# Mutations of a nanobody directed at a SmpA / OmlA family protein

The target was a SmpA / OmlA family protein from Ohtaekwangia, with the sequence: MRSFNWYSVLIILLIFTSCRKSVPELKDIEVQSWMNDRNGCSGTRTATIDALKEQKRNFLGLSEMEIVQVFGKPDRNELYKRNQKFFYYYLQPAPECPTHTDNALRLAIRFNAVGLAKEISIE

The starting nanobody, numbered sequentially along its chain, was: QVQLVESGGGLVQPGGSLRLSCAASGIDYEFQLAGWYRQAPGKQRELVARSLTNGYTSYADSVKGRFTISRDNDKSTVYLQMNSLKPEDTAVYYCNIDWGEDGEDELDESWGQGTQVTVSS

The predicted pose of the binder on its target:
């Protein structure tokens, strides 16, 4: 009467989730606080610069939407030659901030013509 | 000098399978990004599959569930398993890899010369 395939369904679901790798995540950075520091105004992103330098390369090859999943919306995005673009995230206070940094450092991500991250720098 | 040697293409009937291989030589580092692209006559080259170092993979919608990218870092080789092939999969398939030292902002990139896949009855 109550012949259950429920355990089989659960096992199948667990197998699927265990076989799939996820989009790379930021390590040792509190991601919500990082994303909320728009334009770098609060100094939360500034404190992460060394951690970002060590791990930014892990995000090469991600699409624009996947980069947004990791870092949030860019502070700026700009067209670049040959159908490329840059996303910029201020790591130090941008000019829009109440107290800004001259020549504020930015995380710069270049996407190629098919929308994959091919260069990631702090400049 | 980095060289990529692609193999495994050929003529196959609809519903058939092929496994493409892309062997790299002259690289001292793991691949950071590996990808398969294809270009049919008169069309733009399109991305088919991606594989990142951490094992993250993604696919074009047209091939999801049929194609699987994999890599063997010890052999410096990237694979594309293609199942349930359709006539619209007919194209030249190109391997693309990025490599470089830790800490580099931008990786070096290499392309294979391509291997023809033809799916026809």
């Amino acid at each position: 009467m109550r012949s259950f395939n429920w355990y089989s369904v659960l096992i199948i679901l667990l197998i699927f989730t265990s076989c799939r790798k996820s989009v790379p995540e930021l390590k040792d950075i509190e991601v919500q606080s990082w994303m909320n520091d728009r334009n770098g105004c609060s100094g939360t992103r500034t404190a992460t610069i060394d951690a970002l330098k060590e791990q930014k390369r892990n995000f090469l090859g991600l699409s624009e939407m996947e980069i947004v999943q990791v870092f949030g919306k860019p502070d700026r995005n700009e067209l670049y030659k040959r159908n490329q673009k840059f996303f910029y995230y201020y790591l130090q206070p941008a000019p829009e901030c109440p107290t800004h940094t001259d020549n504020a450092l930015r995380l710069a991500i270049r996407f190629n013509a098919v929308g994959l991250a091919k260069e990631i720098s702090i400049e | 000098q980095v060289q990529l040697v692609e193999s495994g293409g050929g003529l196959v009937q609809p519903g058939g399978s092929l496994r493409l291989s892309c062997a790299a030589s002259g690289i001292d580092y793991e691949f950071q990004l590996a990808g398969w692209y294809r270009q049919a006559p008169g069309k733009q080259r399109e991305l088919v599959a991606r594989s990142l170092t951490n094992g993250y993979t993604s696919y074009a919608d047209s091939v999801k569930g049929r194609f699987t990218i994999s890599r063997d870092n010890d052999k410096s080789t990237v694979y594309l398993q293609m199942n349930s092939l359709k006539p619209e999969d007919t194209a030249v398939y190109y391997c693309n890899i990025d490599w470089g030292e830790d800490g580099e902002d931008e990786l070096d990139e290499s392309w294979g010369q391509g291997t023809q896949v033809t799916v026809s009855s």

The structures and binding effects described here, however plausible, were computed rather than measured.

(1) Under the binder mutations Arg50 to Ser, Glu101 to Ser and Gly103 to Asp, predicted affinity fell far below that of the starting design, which remained the reference. In CDR2, Arg50 had formed a salt bridge with target Glu66, hydrogen-bonded to the backbone of target Gly61 and rested against target Leu116. Serine, short and uncharged, probably could not replace it. The CDR3 mutations beside target Arg57 may also have contributed, and the candidate could not be placed reliably.

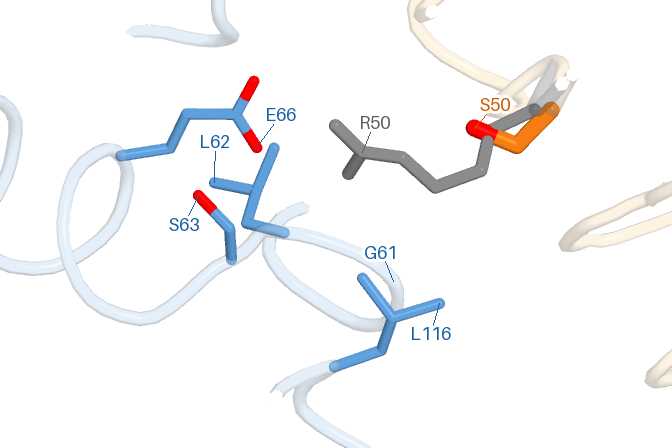
Arg50 to Ser, overlaid on the reference pose, with the old side chain gray, the new one orange and target residues, including Gly61, Glu66 and Leu116, blue. These views use one predicted model apiece and draw its polar contacts as dashes; only those that persist from model to model count as bonds in the text.

(2) In the model, Asp102 to Tyr, Glu104 to Trp and Asp105 to Arg appeared to leave the binder worse at binding the target. Of these CDR3 residues, the first two had only grazed target Arg57, whereas Asp105 had paired with target Lys56 and shared a backbone hydrogen bond with target Ile120. Removing acids and adding arginine near basic residues plausibly spoiled the charge match, although the new arrangement was uncertain.

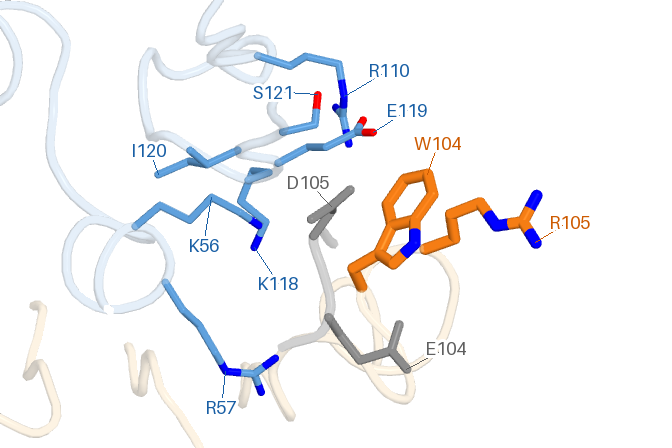
Asp105 to Arg and Glu104 to Trp, overlaid on the reference pose, with target Lys56, Arg57 and Ile120.

(3) The candidate carrying Tyr56 to His, Gly100 to Ser and Glu109 to His was expected to bind far less tightly than the reference. Tyr56, in CDR2, had lain against target Lys21, Ser22, Val23 and Leu62 and hydrogen-bonded to target Glu66, while Glu109, in CDR3, had paired with target Lys118. No dependable complex emerged, but histidine would offer neither tyrosine's reach nor glutamate's charge.

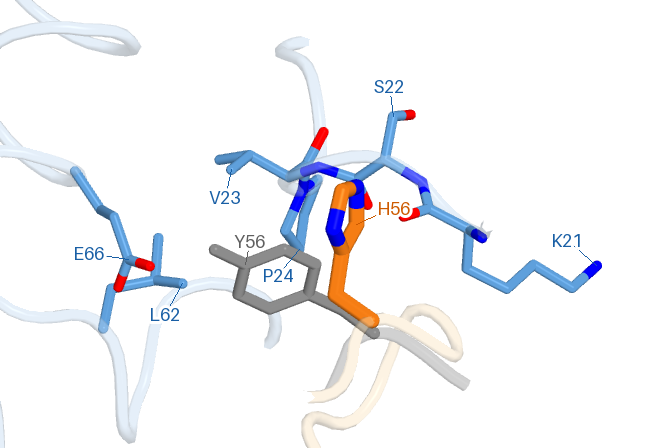
Tyr56 to His, overlaid on the reference pose, with target Lys21 through Pro24, Leu62 and Glu66.

(4) With Leu52 to Tyr, Tyr56 to Lys and Asp102 to Gln, computed affinity dropped sharply. Leu52, in CDR2, had made nonpolar contact with target Pro24 and Leu62. Enlarging it while exchanging the nearby Tyr56 ring for a flexible cation may have disrupted that patch, though the candidate's placement was unresolved.

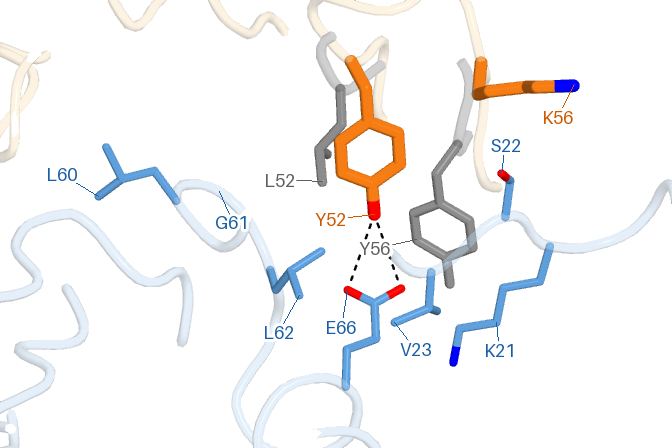
Leu52 to Tyr and Tyr56 to Lys, with target Val23, Leu62 and Glu66.

(5) As modelled, Gln32 to Trp, Asp105 to Tyr and Glu106 to Lys left binding about the same, and the reference was retained. The binder shifted and lost the salt bridges from Asp105 to target Lys56 and from Glu106 to target Arg110, while Trp32, in CDR1, found no lasting contact. Lys106 lay against target Glu119, where relief of the former repulsion between acids may have compensated.

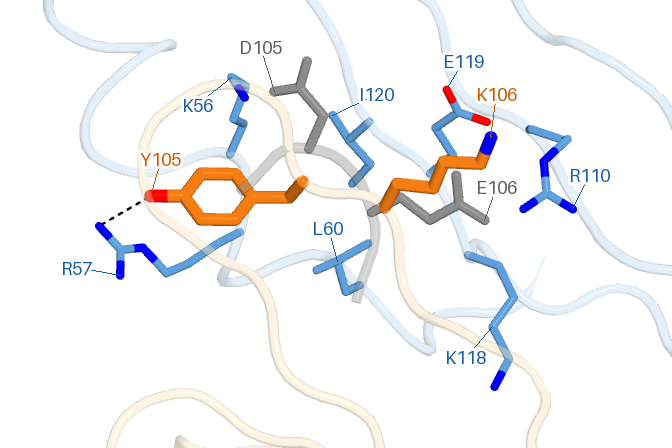
Asp105 to Tyr and Glu106 to Lys, with target Lys56, Arg110 and Glu119.

(6) The Leu33 to Lys, Asp98 to Phe and Glu109 to Tyr candidate was predicted to bind much more weakly than the reference. Leu33, in CDR1, had covered target Gly61, and both CDR3 acids had formed salt bridges with target Lys118. A charge at a nonpolar contact and the loss of both acids were plausible causes, with no trustworthy structure to distinguish them.

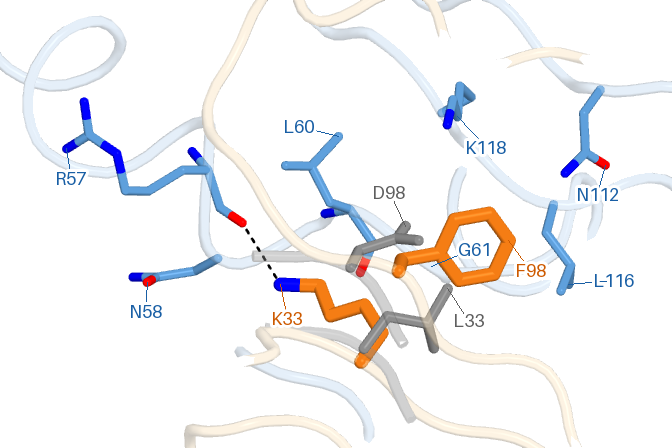
Leu33 to Lys and Asp98 to Phe, with target Gly61 and Lys118.

(7) Under Tyr56 to Asn, Gly103 to Phe and Asp105 to Glu, predicted affinity moved steeply downward. Asparagine was probably too small to span target Val23, Leu62 and Glu66 as tyrosine had. The larger CDR3 side chains might also have disturbed the loop near target Lys56 and Arg57, but their contacts could not be established.

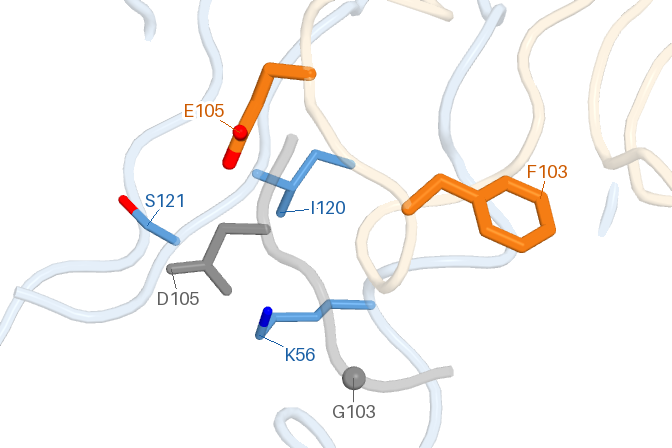
Asp105 to Glu and Gly103 to Phe, overlaid on the reference pose, with target Lys56, Ile120 and Ser121.

(8) In the model, Arg50 to Glu, Tyr56 to Phe and Asp105 to Thr appeared to make binding far worse. Target Glu66 had engaged both Arg50 and Tyr56, and would now presumably face a like charge and a ring lacking its hydroxyl. Threonine also removed the charge opposite target Lys56. No binding orientation was well supported.

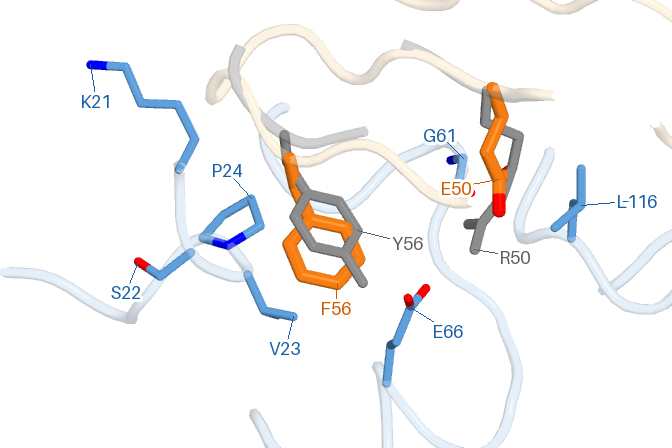
Tyr56 to Phe and Arg50 to Glu, overlaid on the reference pose, with target Val23, Gly61 and Glu66.

(9) The candidate with Asn54 to Thr, Glu104 to Ser and Glu109 to Asp was expected to bind about as well as the reference, and was not carried forward. In CDR2, Thr54 settled against target Pro24 and Asn58, where asparagine had only skimmed the surface. The binder shifted, position 109 exchanged target Lys118 for Arg82 as its salt-bridge partner, and binder Leu52 left target Pro24. Gains and losses may have cancelled.

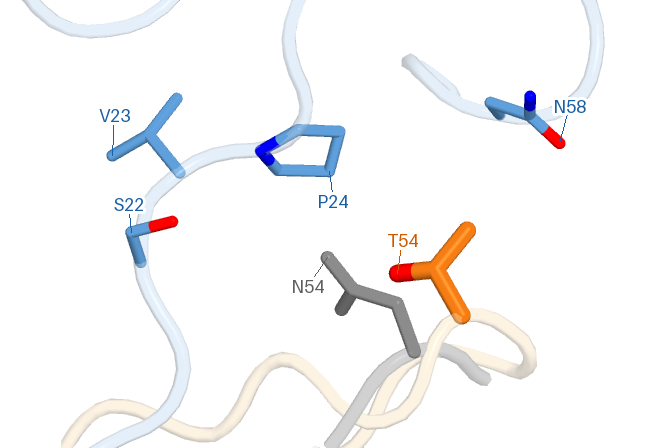
Asn54 to Thr, with target Ser22, Val23, Pro24 and Asn58.

(10) With Arg50 to Gly, Gly55 to Ser and Tyr56 to Asn, computed affinity declined greatly. The complex was again poorly defined. The likeliest explanation was the loss of the large CDR2 side chains that had held target Glu66 and its surroundings.

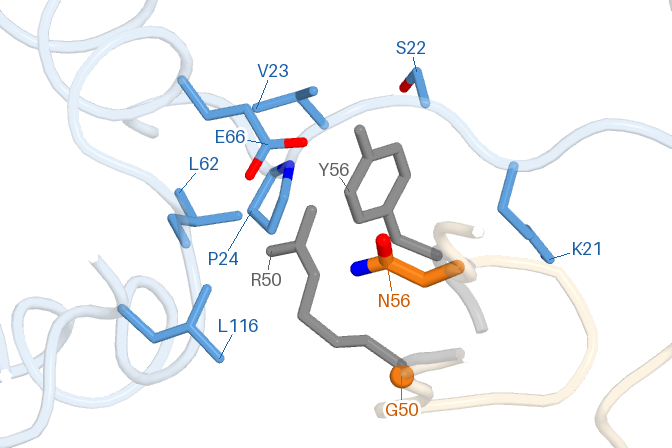
Tyr56 to Asn and Arg50 to Gly, overlaid on the reference pose, with target Leu62, Glu66 and Leu116.

(11) As modelled, Tyr29 to Ser, Gln32 to Leu and Gly100 to Leu left the binder far better at binding the target, and this candidate became the reference. In CDR3, Leu100 packed against target Arg57 and Leu60, whereas glycine had merely brushed Arg57. Leu32 lightly touched the same pair, and position 29 stayed out of steady contact. Binder Leu107 also gained a backbone hydrogen bond with target Lys118. Added nonpolar cover around target Leu60 probably helped, although no mutation was tested alone.

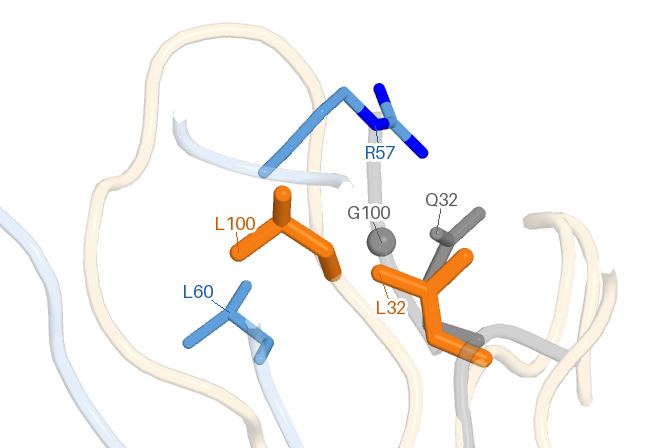
Gly100 to Leu and Gln32 to Leu, with target Arg57 and Leu60.

(12) The Phe31 to Ile, Asn54 to Thr and Asp98 to Gly candidate was predicted to bind more tightly than the new reference, and replaced it. Thr54 again met target Pro24 and Asn58, while position 31 had no stable contact before or after. Gly98 gave up a salt bridge with target Lys118, yet that lysine gained packing from binder Glu106 and a hydrogen bond from the backbone of binder Leu107. Since Thr54 had also appeared in the neutral ninth candidate, the benefit may have depended on the combination.

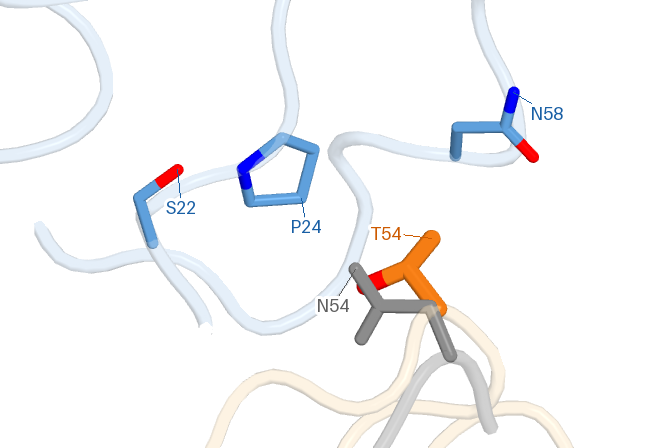
Asn54 to Thr, with target Ser22, Pro24 and Asn58.

(13) Under Gly55 to Glu, Leu100 to Phe and Glu109 to Gly, predicted affinity fell far below the reference. Gly109 removed the remaining salt bridge to target Lys118, phenylalanine may have fitted target Leu60 less well than leucine, and glutamate may have strained CDR2 near target Lys21. Without a credible placement, these explanations remained tentative.

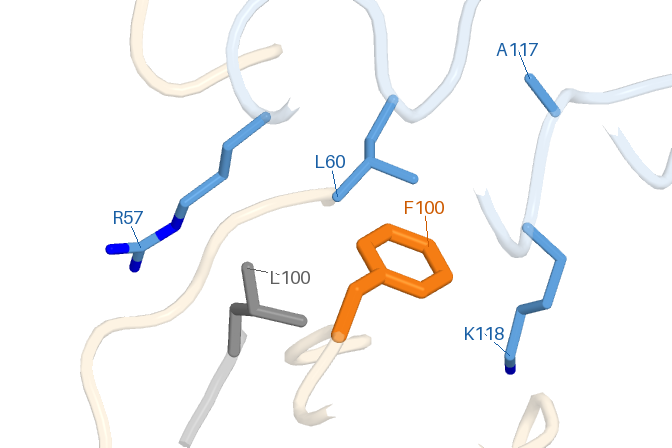
Leu100 to Phe, with target Arg57, Leu60 and Lys118.

(14) In the model, Ile31 to Pro, Leu32 to Gln and Glu104 to Ser appeared to weaken binding. Leu32 had packed against target Arg57 in the reference, and both Gln32 and the Ser104 backbone now hydrogen-bonded to that residue. These contacts did not readily explain the decline, though lost nonpolar packing or a proline constraining CDR1 could have outweighed them.

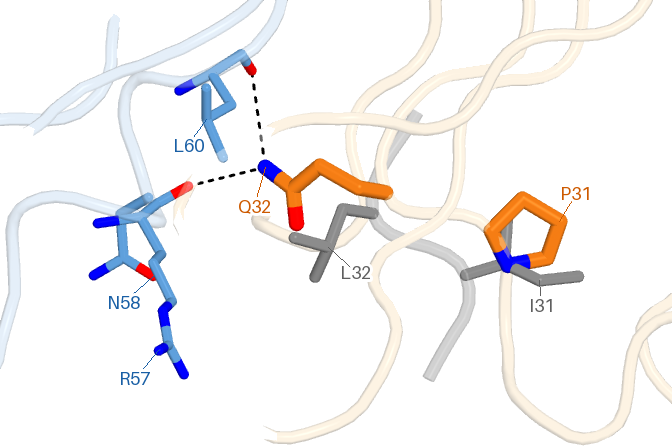
Leu32 to Gln and Ile31 to Pro, with target Arg57, Asn58 and Leu60.

(15) The candidate bearing Glu30 to Asp, Leu32 to Phe and Ser58 to Lys was expected to bind less tightly than the reference. Positions 30 and 58 stayed peripheral, while Phe32 leaned on target Leu60 instead of Arg57. Despite new contacts elsewhere, binder Leu33 and Asp105 lost their packing against target Gly61 and Ile120, respectively, suggesting that the bulkier ring may have unsettled the fit.

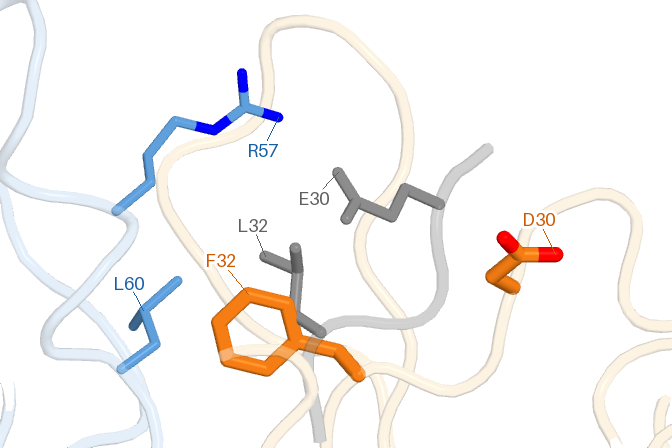
Leu32 to Phe and Glu30 to Asp, with target Arg57 and Leu60.

The twelfth candidate was the best overall and was predicted to bind far better than the starting design. It carried Tyr29 to Ser, Phe31 to Ile, Gln32 to Leu, Asn54 to Thr, Asp98 to Gly and Gly100 to Leu, giving the sequence: QVQLVESGGGLVQPGGSLRLSCAASGIDSEILLAGWYRQAPGKQRELVARSLTTGYTSYADSVKGRFTISRDNDKSTVYLQMNSLKPEDTAVYYCNIGWLEDGEDELDESWGQGTQVTVSS

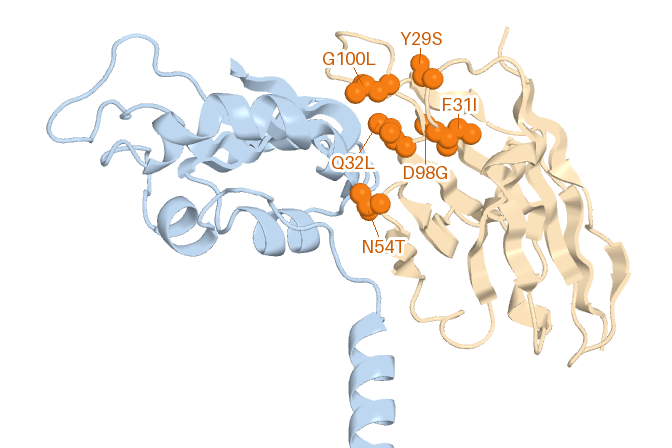
The final complex, with the target pale blue, the binder pale orange and side chains that differ from the start as orange spheres.

Because mutations came in groups, preferences at single positions were inferences. The predictions favored Arg50 and Tyr56 in CDR2, supplying a positive charge and a hydroxyl-bearing ring around target Glu66, with compact Thr54 against target Pro24 and Asn58. They favored leucines at binder positions 32, 33, 52, 100 and 107 over target Arg57 and Leu60 through Leu62, together with CDR3 backbone hydrogen bonds to target Lys118 and Ile120. An acid at position 109 suited target Lys118, whereas Asp98 was dispensable, and Asp105 and Glu106, though retained, were replaceable in one shifted complex. The predictions disfavored every combination that replaced Arg50 or Tyr56, removed the charge at 109, put lysine at 33, or exchanged Leu32 or Leu100 for phenylalanine.